# A nanobody against the tryptophan-rich loops of flavodoxin

Flavodoxin is a small bacterial electron-transfer protein. The site addressed here was formed mostly by its loops, which presented the aromatic rings of tryptophan and histidine beside a polar stretch of serine, threonine and glycine.

Target sequence: MTKSLVIYFSMTNNTKKVAEMIAQELGADTYRIQAKQPYTSEDLNWHNNNSRANREQEDNNSRPEFAGQLPDLTKYDRILIGHPTWWGIPPRIINTVIEKLDLGEKEVATFSTSGGSTYDQAQKVMNELIGSDVKPGRVLSSKKDVENWLRDIDFK

Starting nanobody: QVQLVESGGGLVQAGGSLRLSCAASRSDVRIAGMGWYRQAPGKQRELVADIFEGDIINYADSVKGRFTIARDNAKNTAYLQMNSLKPEDTAVYYCNAGIAGRPGKQLWGQGTQVTVSS

Here is the predicted structure of the unmutated complex.
């Protein structure tokens, strides 16, 4: 039986909802990434050039810290990584987490939630972080989106 | 090179509704966030509502429950549905947007007048 884990970051619970839909479809476990320093409303103020989120997304080398310990991946065959879209790419905390995960030979797929972006820019970031074997990612919002995507990448 | 085109303003009686639209002039430029500010005569410009990447939505306290921001990705357009309008909602409404891949770069529309009569 294929064991799957959905690792995700979510600020407004939109990504959490999609991660839970995926977990239901696959019988997967979930793990929510928590920022060590929680983001405040002002940190997320996209109108302010100097807001924390804007500064992090501008800097390719930014690695915001996460709280706690990452899960042991040894029992999983598949890892799915979910995130909101910030300025067309993943929040930098996703970079921090991926660099500390031991993904090995596991099948990896990535997904996002977004109101306006396609996954193209995020896919480039994920390919650089994970490698060429990552499954094609997708922006998801509905249970039907999830079902279609999992079928398209041969996860269901 | 990217311009924001606002529409949907006008004169309306108190209790009425209006729907403002803001469209980006180029479909090949991704808009990461869109929002609405307003400025009444003699007052400072204030945030009304914004939506960032469809994930983070903010409303001014004075409009919560009456106004709804939404986005149509196929048309690269944001909408502000304004219900239960009051005379104090009278202002010039400005669309504001941020371009994906350029954190902090902001665009502004020319403004559209909303006038709510008693």

The binder was a single antibody domain with three variable loops, CDR1, CDR2 and CDR3. Residues are numbered sequentially along each chain, not by an antibody scheme. All structures came from modelling, and every effect on binding was a prediction from those models, not a measurement. Each round edited the binder and compared it with the working design, the best up to that point.

## The loops around the site

Round 1 tried R30Y + G98K. The binder's Arg30, in CDR1, only grazed the target's Gly116, while Gly98, in CDR3, lay lightly against the target's Trp46 and Trp87. The pair was computed to be unfavorable and was dropped. The variant could not be placed reliably, so its contacts were unknown. A long, charged lysine may have fitted poorly beside the tryptophans, although the tyrosine could also have been responsible.

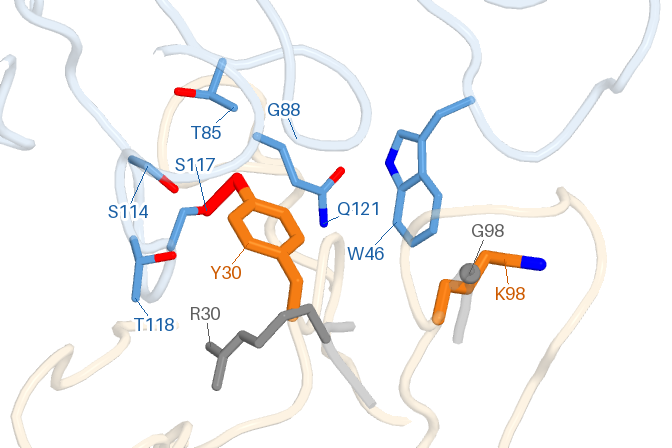
R30Y + G98K near target Trp46, Thr85, Ser114 and Ser117, with old side chains in gray, new ones in orange and target residues in blue. The close-ups each come from a single predicted structure, whose polar contacts are dashed; some don't hold up in repeat predictions, and the text doesn't count them.

In round 2, F52W + P103Y changed two residues that shared the target's Trp87. Phe52, in CDR2, also rested on target Trp46 and Trp86, and Pro103, in CDR3, also met target Gln57. This was computed to be strongly unfavorable, and no trustworthy binding arrangement emerged. Both replacements were larger and may have crowded the tryptophans. Removing proline could also have loosened CDR3, since its ring restrains the backbone.

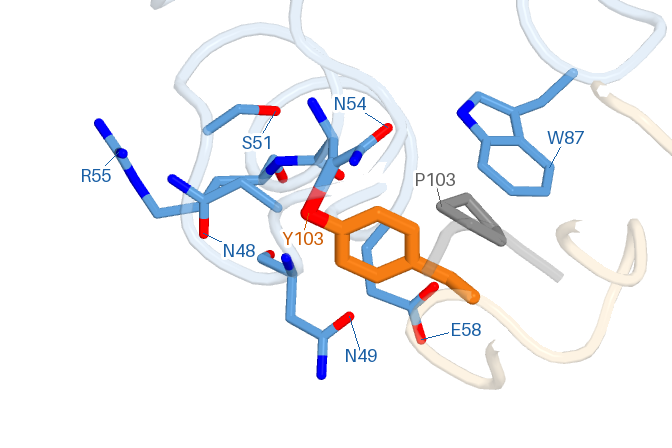
P103Y beside target Asn49, Asn54, Glu58 and Trp87.

Round 3 combined D55N + G104S. The binder's Asp55, in CDR2, hydrogen-bonded to target Thr12 and Asn14, and Gly104, in CDR3, skimmed target Trp46, Asn49, Asn54 and Trp87. The computed effect was unfavorable, with the binder's position left uncertain. Asparagine keeps aspartate's shape but loses its charge and turns an accepting oxygen into a donor group, which may have mismatched these partners. Serine may also have restricted a turn that needed glycine.

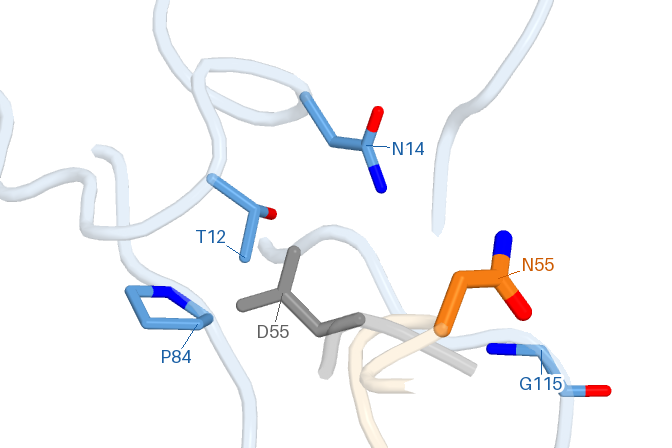
D55N near target Thr12, Asn14, Pro84 and Gly115.

## The surface around Trp87

Round 4 made A100F + G101L in CDR3. Ala100 had only brushed target Trp87 and Gly88, and Gly101 formed a backbone-to-backbone hydrogen bond with Trp87. The pair was computed to be favorable and became the working design. Leu101 kept that bond and lay against target Gly88 and Gln121, while Phe100 covered target Gly88, Ser117 and Gln121. The binder's Asn96 lost its packing against target His47. The gain probably came from burying surface that the small residues had left open, though neither edit was tested alone.

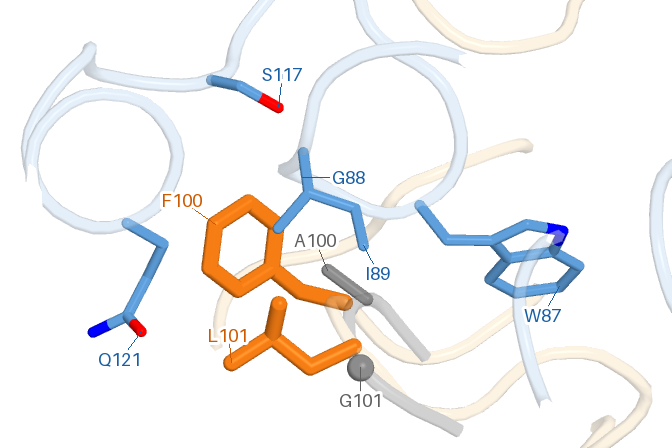
A100F + G101L beside target Trp87, Gly88, Ile89, Ser117 and Gln121.

Round 5 turned to CDR1 with A32F + G33S. Ala32 sat against the target's Trp87, and Gly33 made slight contact with its Trp46. The result was computed to be strongly unfavorable, and the complex could not be modelled with confidence. Where a methyl group already reached the tryptophan, there was probably little room for a phenyl ring, and serine may have added to the crowding.

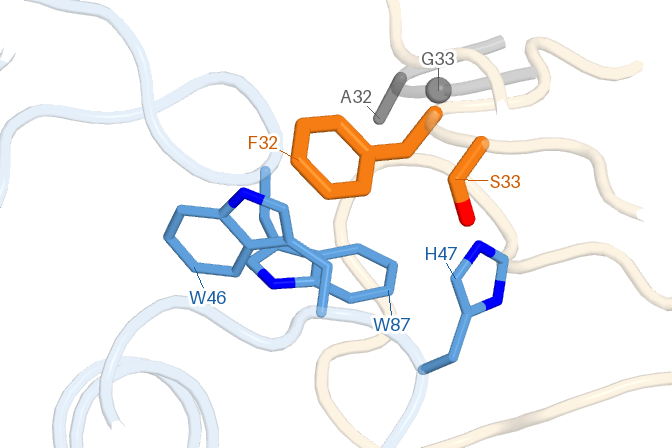
A32F + G33S next to target Trp46, His47 and Trp87.

## His47 and the polar rim

Round 6 introduced D50T + G54E in CDR2. Asp50 both hydrogen-bonded to and nestled against target Trp46 and His47, whereas Gly54 lay at the edge of target Asn14 and Gly115. These edits were computed to be unfavorable. Thr50 still touched His47 but made neither hydrogen bond, and Glu54 found only glancing contacts. Elsewhere, the binder's Gly104 gained a backbone bond to target Asn54, but Pro103 slipped off that residue and Glu53 lost its bond to target Gly88. Losing the carboxylate that engaged the ring nitrogens of Trp46 and His47 was a plausible cause.

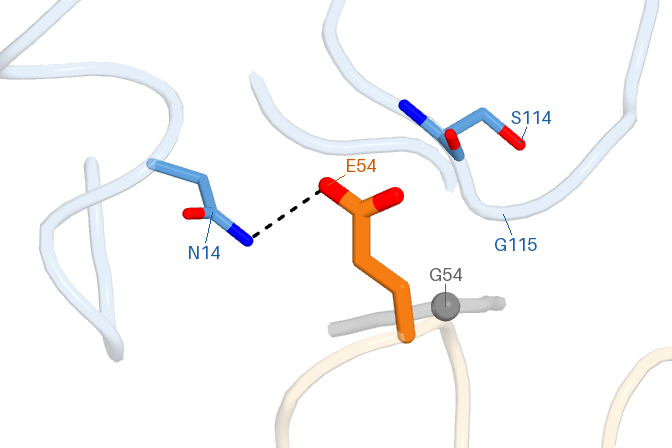
G54E near target Asn14, Ser114 and Gly115.

Round 7 paired R30L + G104E. In the working design, the binder's Arg30 now formed a salt bridge with target Asp120, and Gly104 still made its light contacts around target Trp87. The computed outcome was strongly unfavorable, with no dependable model of the complex. Leucine could not have kept the salt bridge, and glutamate put bulk and charge where there had been no side chain. Either could have mattered.

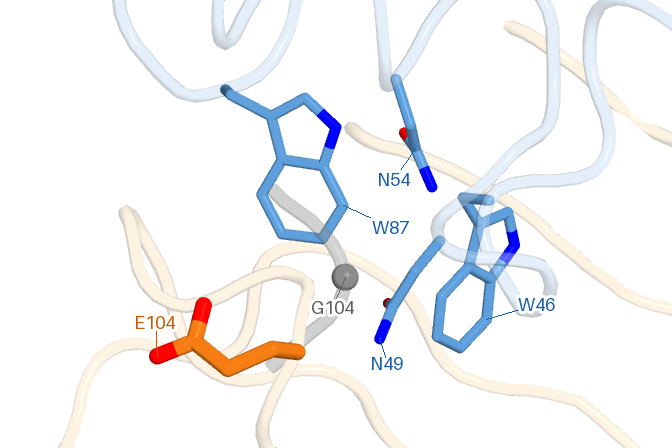
G104E among target Trp46, Asn49, Asn54 and Trp87.

Round 8 tested D55Q + K105V. Asp55 held its hydrogen bonds to target Thr12 and Asn14, while Lys105, in CDR3, barely reached target Asn49 and Trp87. The change was computed to be unfavorable. Gln55 bonded to target Thr113 instead, Val105 made no consistent contact, and the binder's Phe52 came away from target Trp86. Both amides tried at position 55 had now appeared in poorer designs, suggesting that this spot preferred a carboxylate, although each had a partner edit.

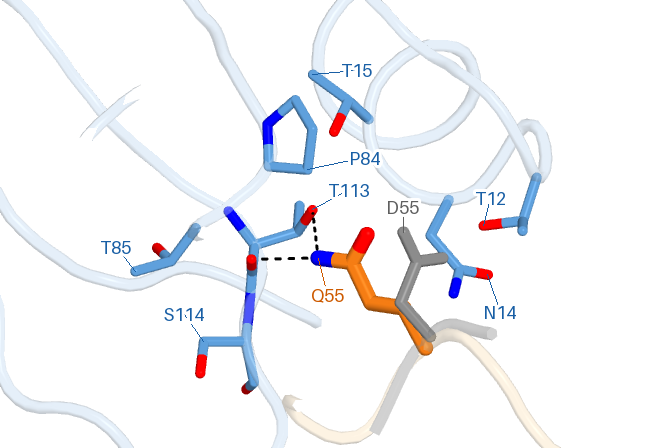
D55Q near target Thr12, Asn14, Thr113 and Ser114.

## CDR3 and CDR2 along the Trp87 loop

Round 9 applied I99L + L101G. The binder's Ile99 only grazed target Trp87, while Leu101 made the backbone bond to Trp87 and touched target Gly88 and Gln121. The pair was computed to be strongly unfavorable. Leu99 remained marginal, and Gly101 kept only a faint contact with Trp87. The binder's Pro103 also left target Gln57, though Asp55 gained a backbone bond to target Thr12. Glycine had made the Trp87 bond in the starting design, so leucine was not required for it, but its side chain probably helped to seat this version of the loop.

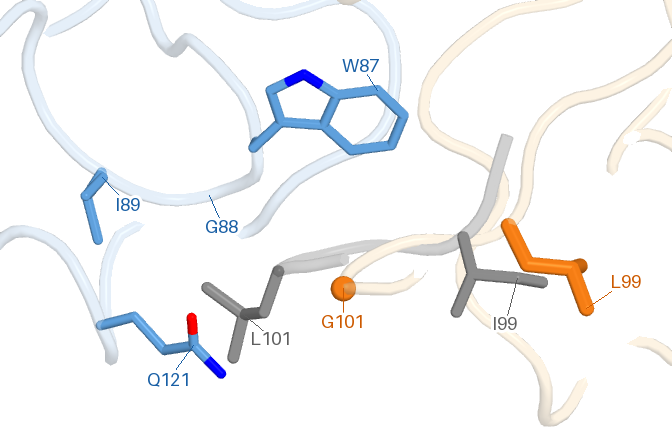
I99L + L101G beside target Trp87, Gly88, Ile89 and Gln121.

Round 10 used F52Y + L101I. Phe52 lay among the target's Trp46, Trp86 and Trp87, and Leu101 held its place along target Trp87, Gly88 and Gln121. The computed effect was strongly unfavorable, and the binding geometry was unresolved. Tyrosine's hydroxyl may have found no room among the rings, or isoleucine's branch next to the backbone may have disturbed the bond to Trp87.

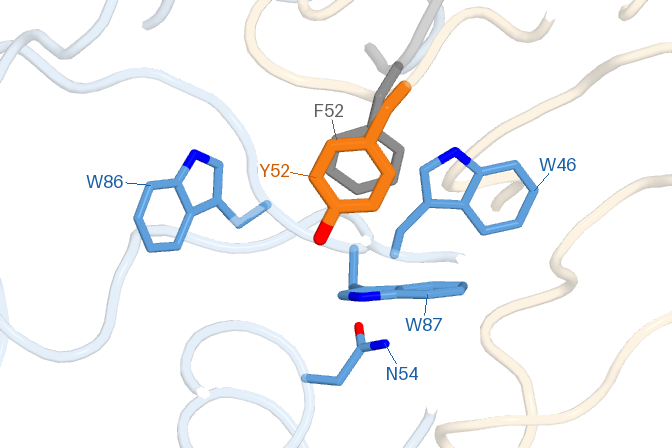
F52Y among target Trp46, Asn54, Trp86 and Trp87.

In round 11 the edits were E53D + G104R. Glu53, in CDR2, rested on target Thr85 and hydrogen-bonded to the backbone of Trp87 and Gly88, to Ser114 and Ser117, and through its own backbone to Gly115. The binder's Gly104 touched the target only lightly. This combination was computed to be strongly unfavorable and gave no reliable placement. Aspartate, a carbon shorter, may have failed to span that network. Arginine was also suspect, since serine and glutamate at 104 had likewise accompanied losses.

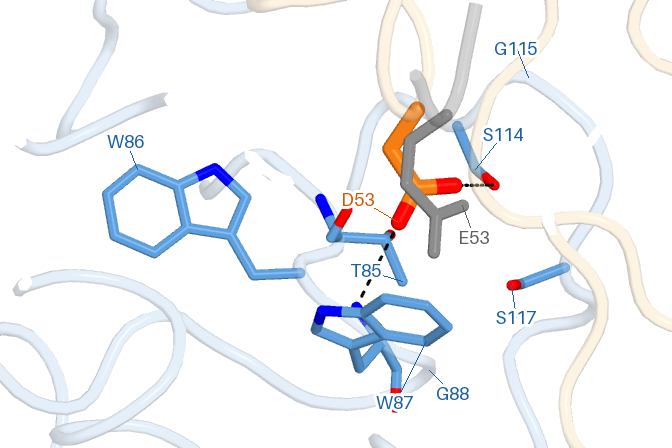
E53D near target Thr85, Trp87, Gly88, Ser114, Gly115 and Ser117.

Round 12 brought G98I + P103E into CDR3. Gly98 skimmed target Trp46 and Trp87, and Pro103 fitted against target Asn54, Gln57, Glu58 and Trp87. The edits were computed to be strongly unfavorable, leaving the new contacts undetermined. As in round 2, proline's shape and rigidity were lost, and glutamate may also have been repelled by target Glu58. Isoleucine, like lysine earlier, may have been too large for position 98.

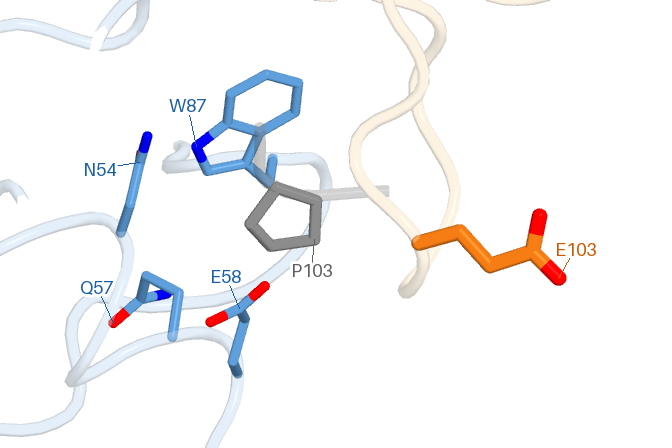
P103E laid onto the earlier design's pose, near target Asn54, Gln57, Glu58 and Trp87.

## From His47 to the Met11 patch

Round 13 made N96I + F100V in CDR3. Asn96 hydrogen-bonded to target His47, and Phe100 covered target Gly88, Ser117 and Gln121. The pair was computed to be strongly favorable, and both edits entered the working design. Ile96 pressed against target Trp46 and His47, while Val100 retained only the Gly88 contact. The binder's Glu53 settled against target Gly115 but lost its bonds to Ser114 and Ser117, and framework residue Asn73 lost its bond to Gly115. Nonpolar contact with the aromatic rings may have outweighed these losses, but the contacts did not fully explain so large a gain.

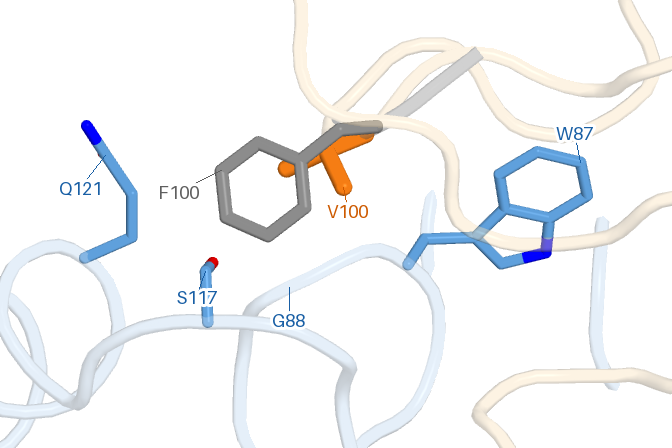
F100V beside target Trp87, Gly88, Ser117 and Gln121.

Round 14 tried F52R + L101K. Phe52 still occupied the target's tryptophan cluster, and Leu101 bonded to the backbone of target Trp87 and touched Gln121. The outcome was computed to be strongly unfavorable, and the model found no convincing way to seat the binder. Although positive side chains can pair with tryptophan rings, burying charge here probably cost more than it returned. Like tryptophan and tyrosine, arginine may also have been too large to replace Phe52.

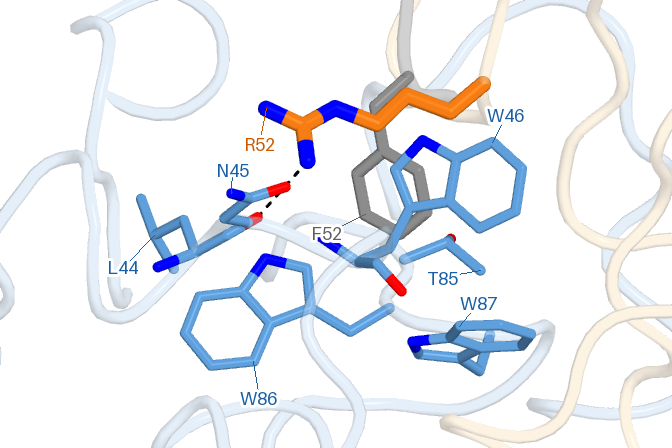
F52R near target Leu44, Trp46, Trp86 and Trp87.

Round 15 combined I56F + K105Y. Ile56, in CDR2, now only brushed target Thr12, and Lys105 lay loosely near target Asn49, Glu58 and Trp87. These edits were computed to be favorable and were kept. Phe56 spread across target Met11, Thr12 and Leu44, while Tyr105 merely grazed Asn49. The binder's Glu53 gave up its packing against target Gly115 and regained its bonds to Ser114 and Ser117, and Asn73 recovered its bond to Gly115. Filling the largely nonpolar patch with a phenyl ring was the likelier source of the gain, though the edits were not separated.

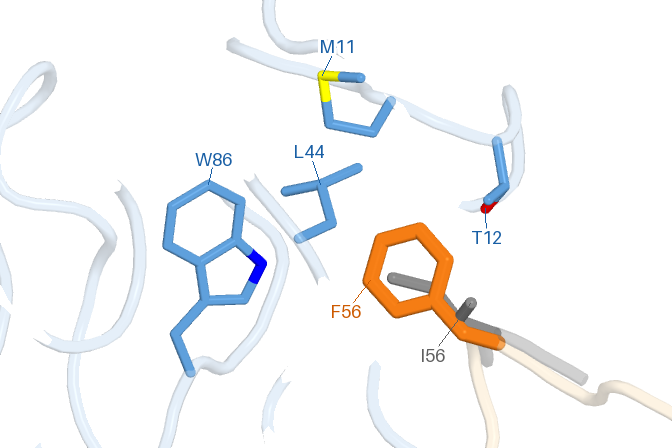
I56F beside target Met11, Thr12, Leu44 and Trp86.

## The whole interface

The best design was that of round 15, carrying I56F + N96I + A100V + G101L + K105Y relative to the start. It was computed to be strongly favorable against the starting nanobody, and its interface was modelled with confidence.

Final nanobody: QVQLVESGGGLVQAGGSLRLSCAASRSDVRIAGMGWYRQAPGKQRELVADIFEGDFINYADSVKGRFTIARDNAKNTAYLQMNSLKPEDTAVYYCIAGIVLRPGYQLWGQGTQVTVSS

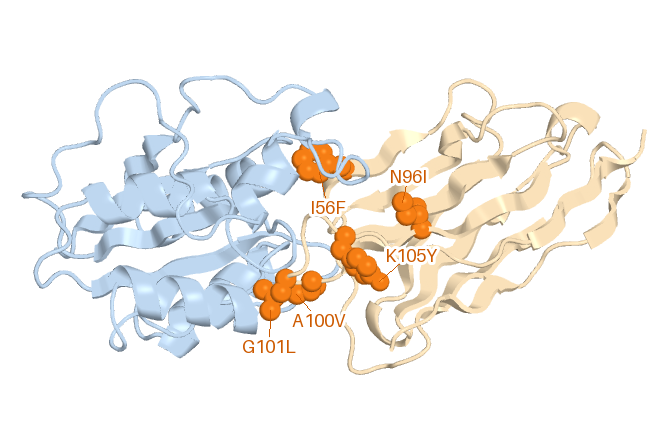
The final complex, with the target in pale blue, the binder in pale orange and side chains that differ from the start as orange spheres.

## What flavodoxin wants from a binder

The predictions favored close nonpolar packing around the target's Trp46, His47, Trp86 and Trp87, supplied by the binder's Phe52, Ile96, Pro103 and small Ala32. At the edges they favored moderate hydrophobic side chains at binder positions 100 and 101, with the backbone of 101 bonded to target Trp87, and an aromatic ring at 56 over target Met11 and Leu44.

The favored polar contacts used carboxylates: binder Asp50 for target Trp46 and His47, Glu53 for the loops carrying target Trp87 and Ser114, and Asp55 for target Thr12 and Asn14. The binder's Arg30 paired with target Asp120, and its Tyr37 and Gln106 added hydrogen bonds around the target's Trp46 and His47.

The predictions argued against enlarging binder positions 32, 33, 52, 98 or 104, replacing Pro103, shortening or neutralizing the acidic anchors, and putting glycine, isoleucine or lysine in place of Leu101. Because edits always came in pairs, these preferences remained inferences, best supported where different replacements at one position pointed the same way.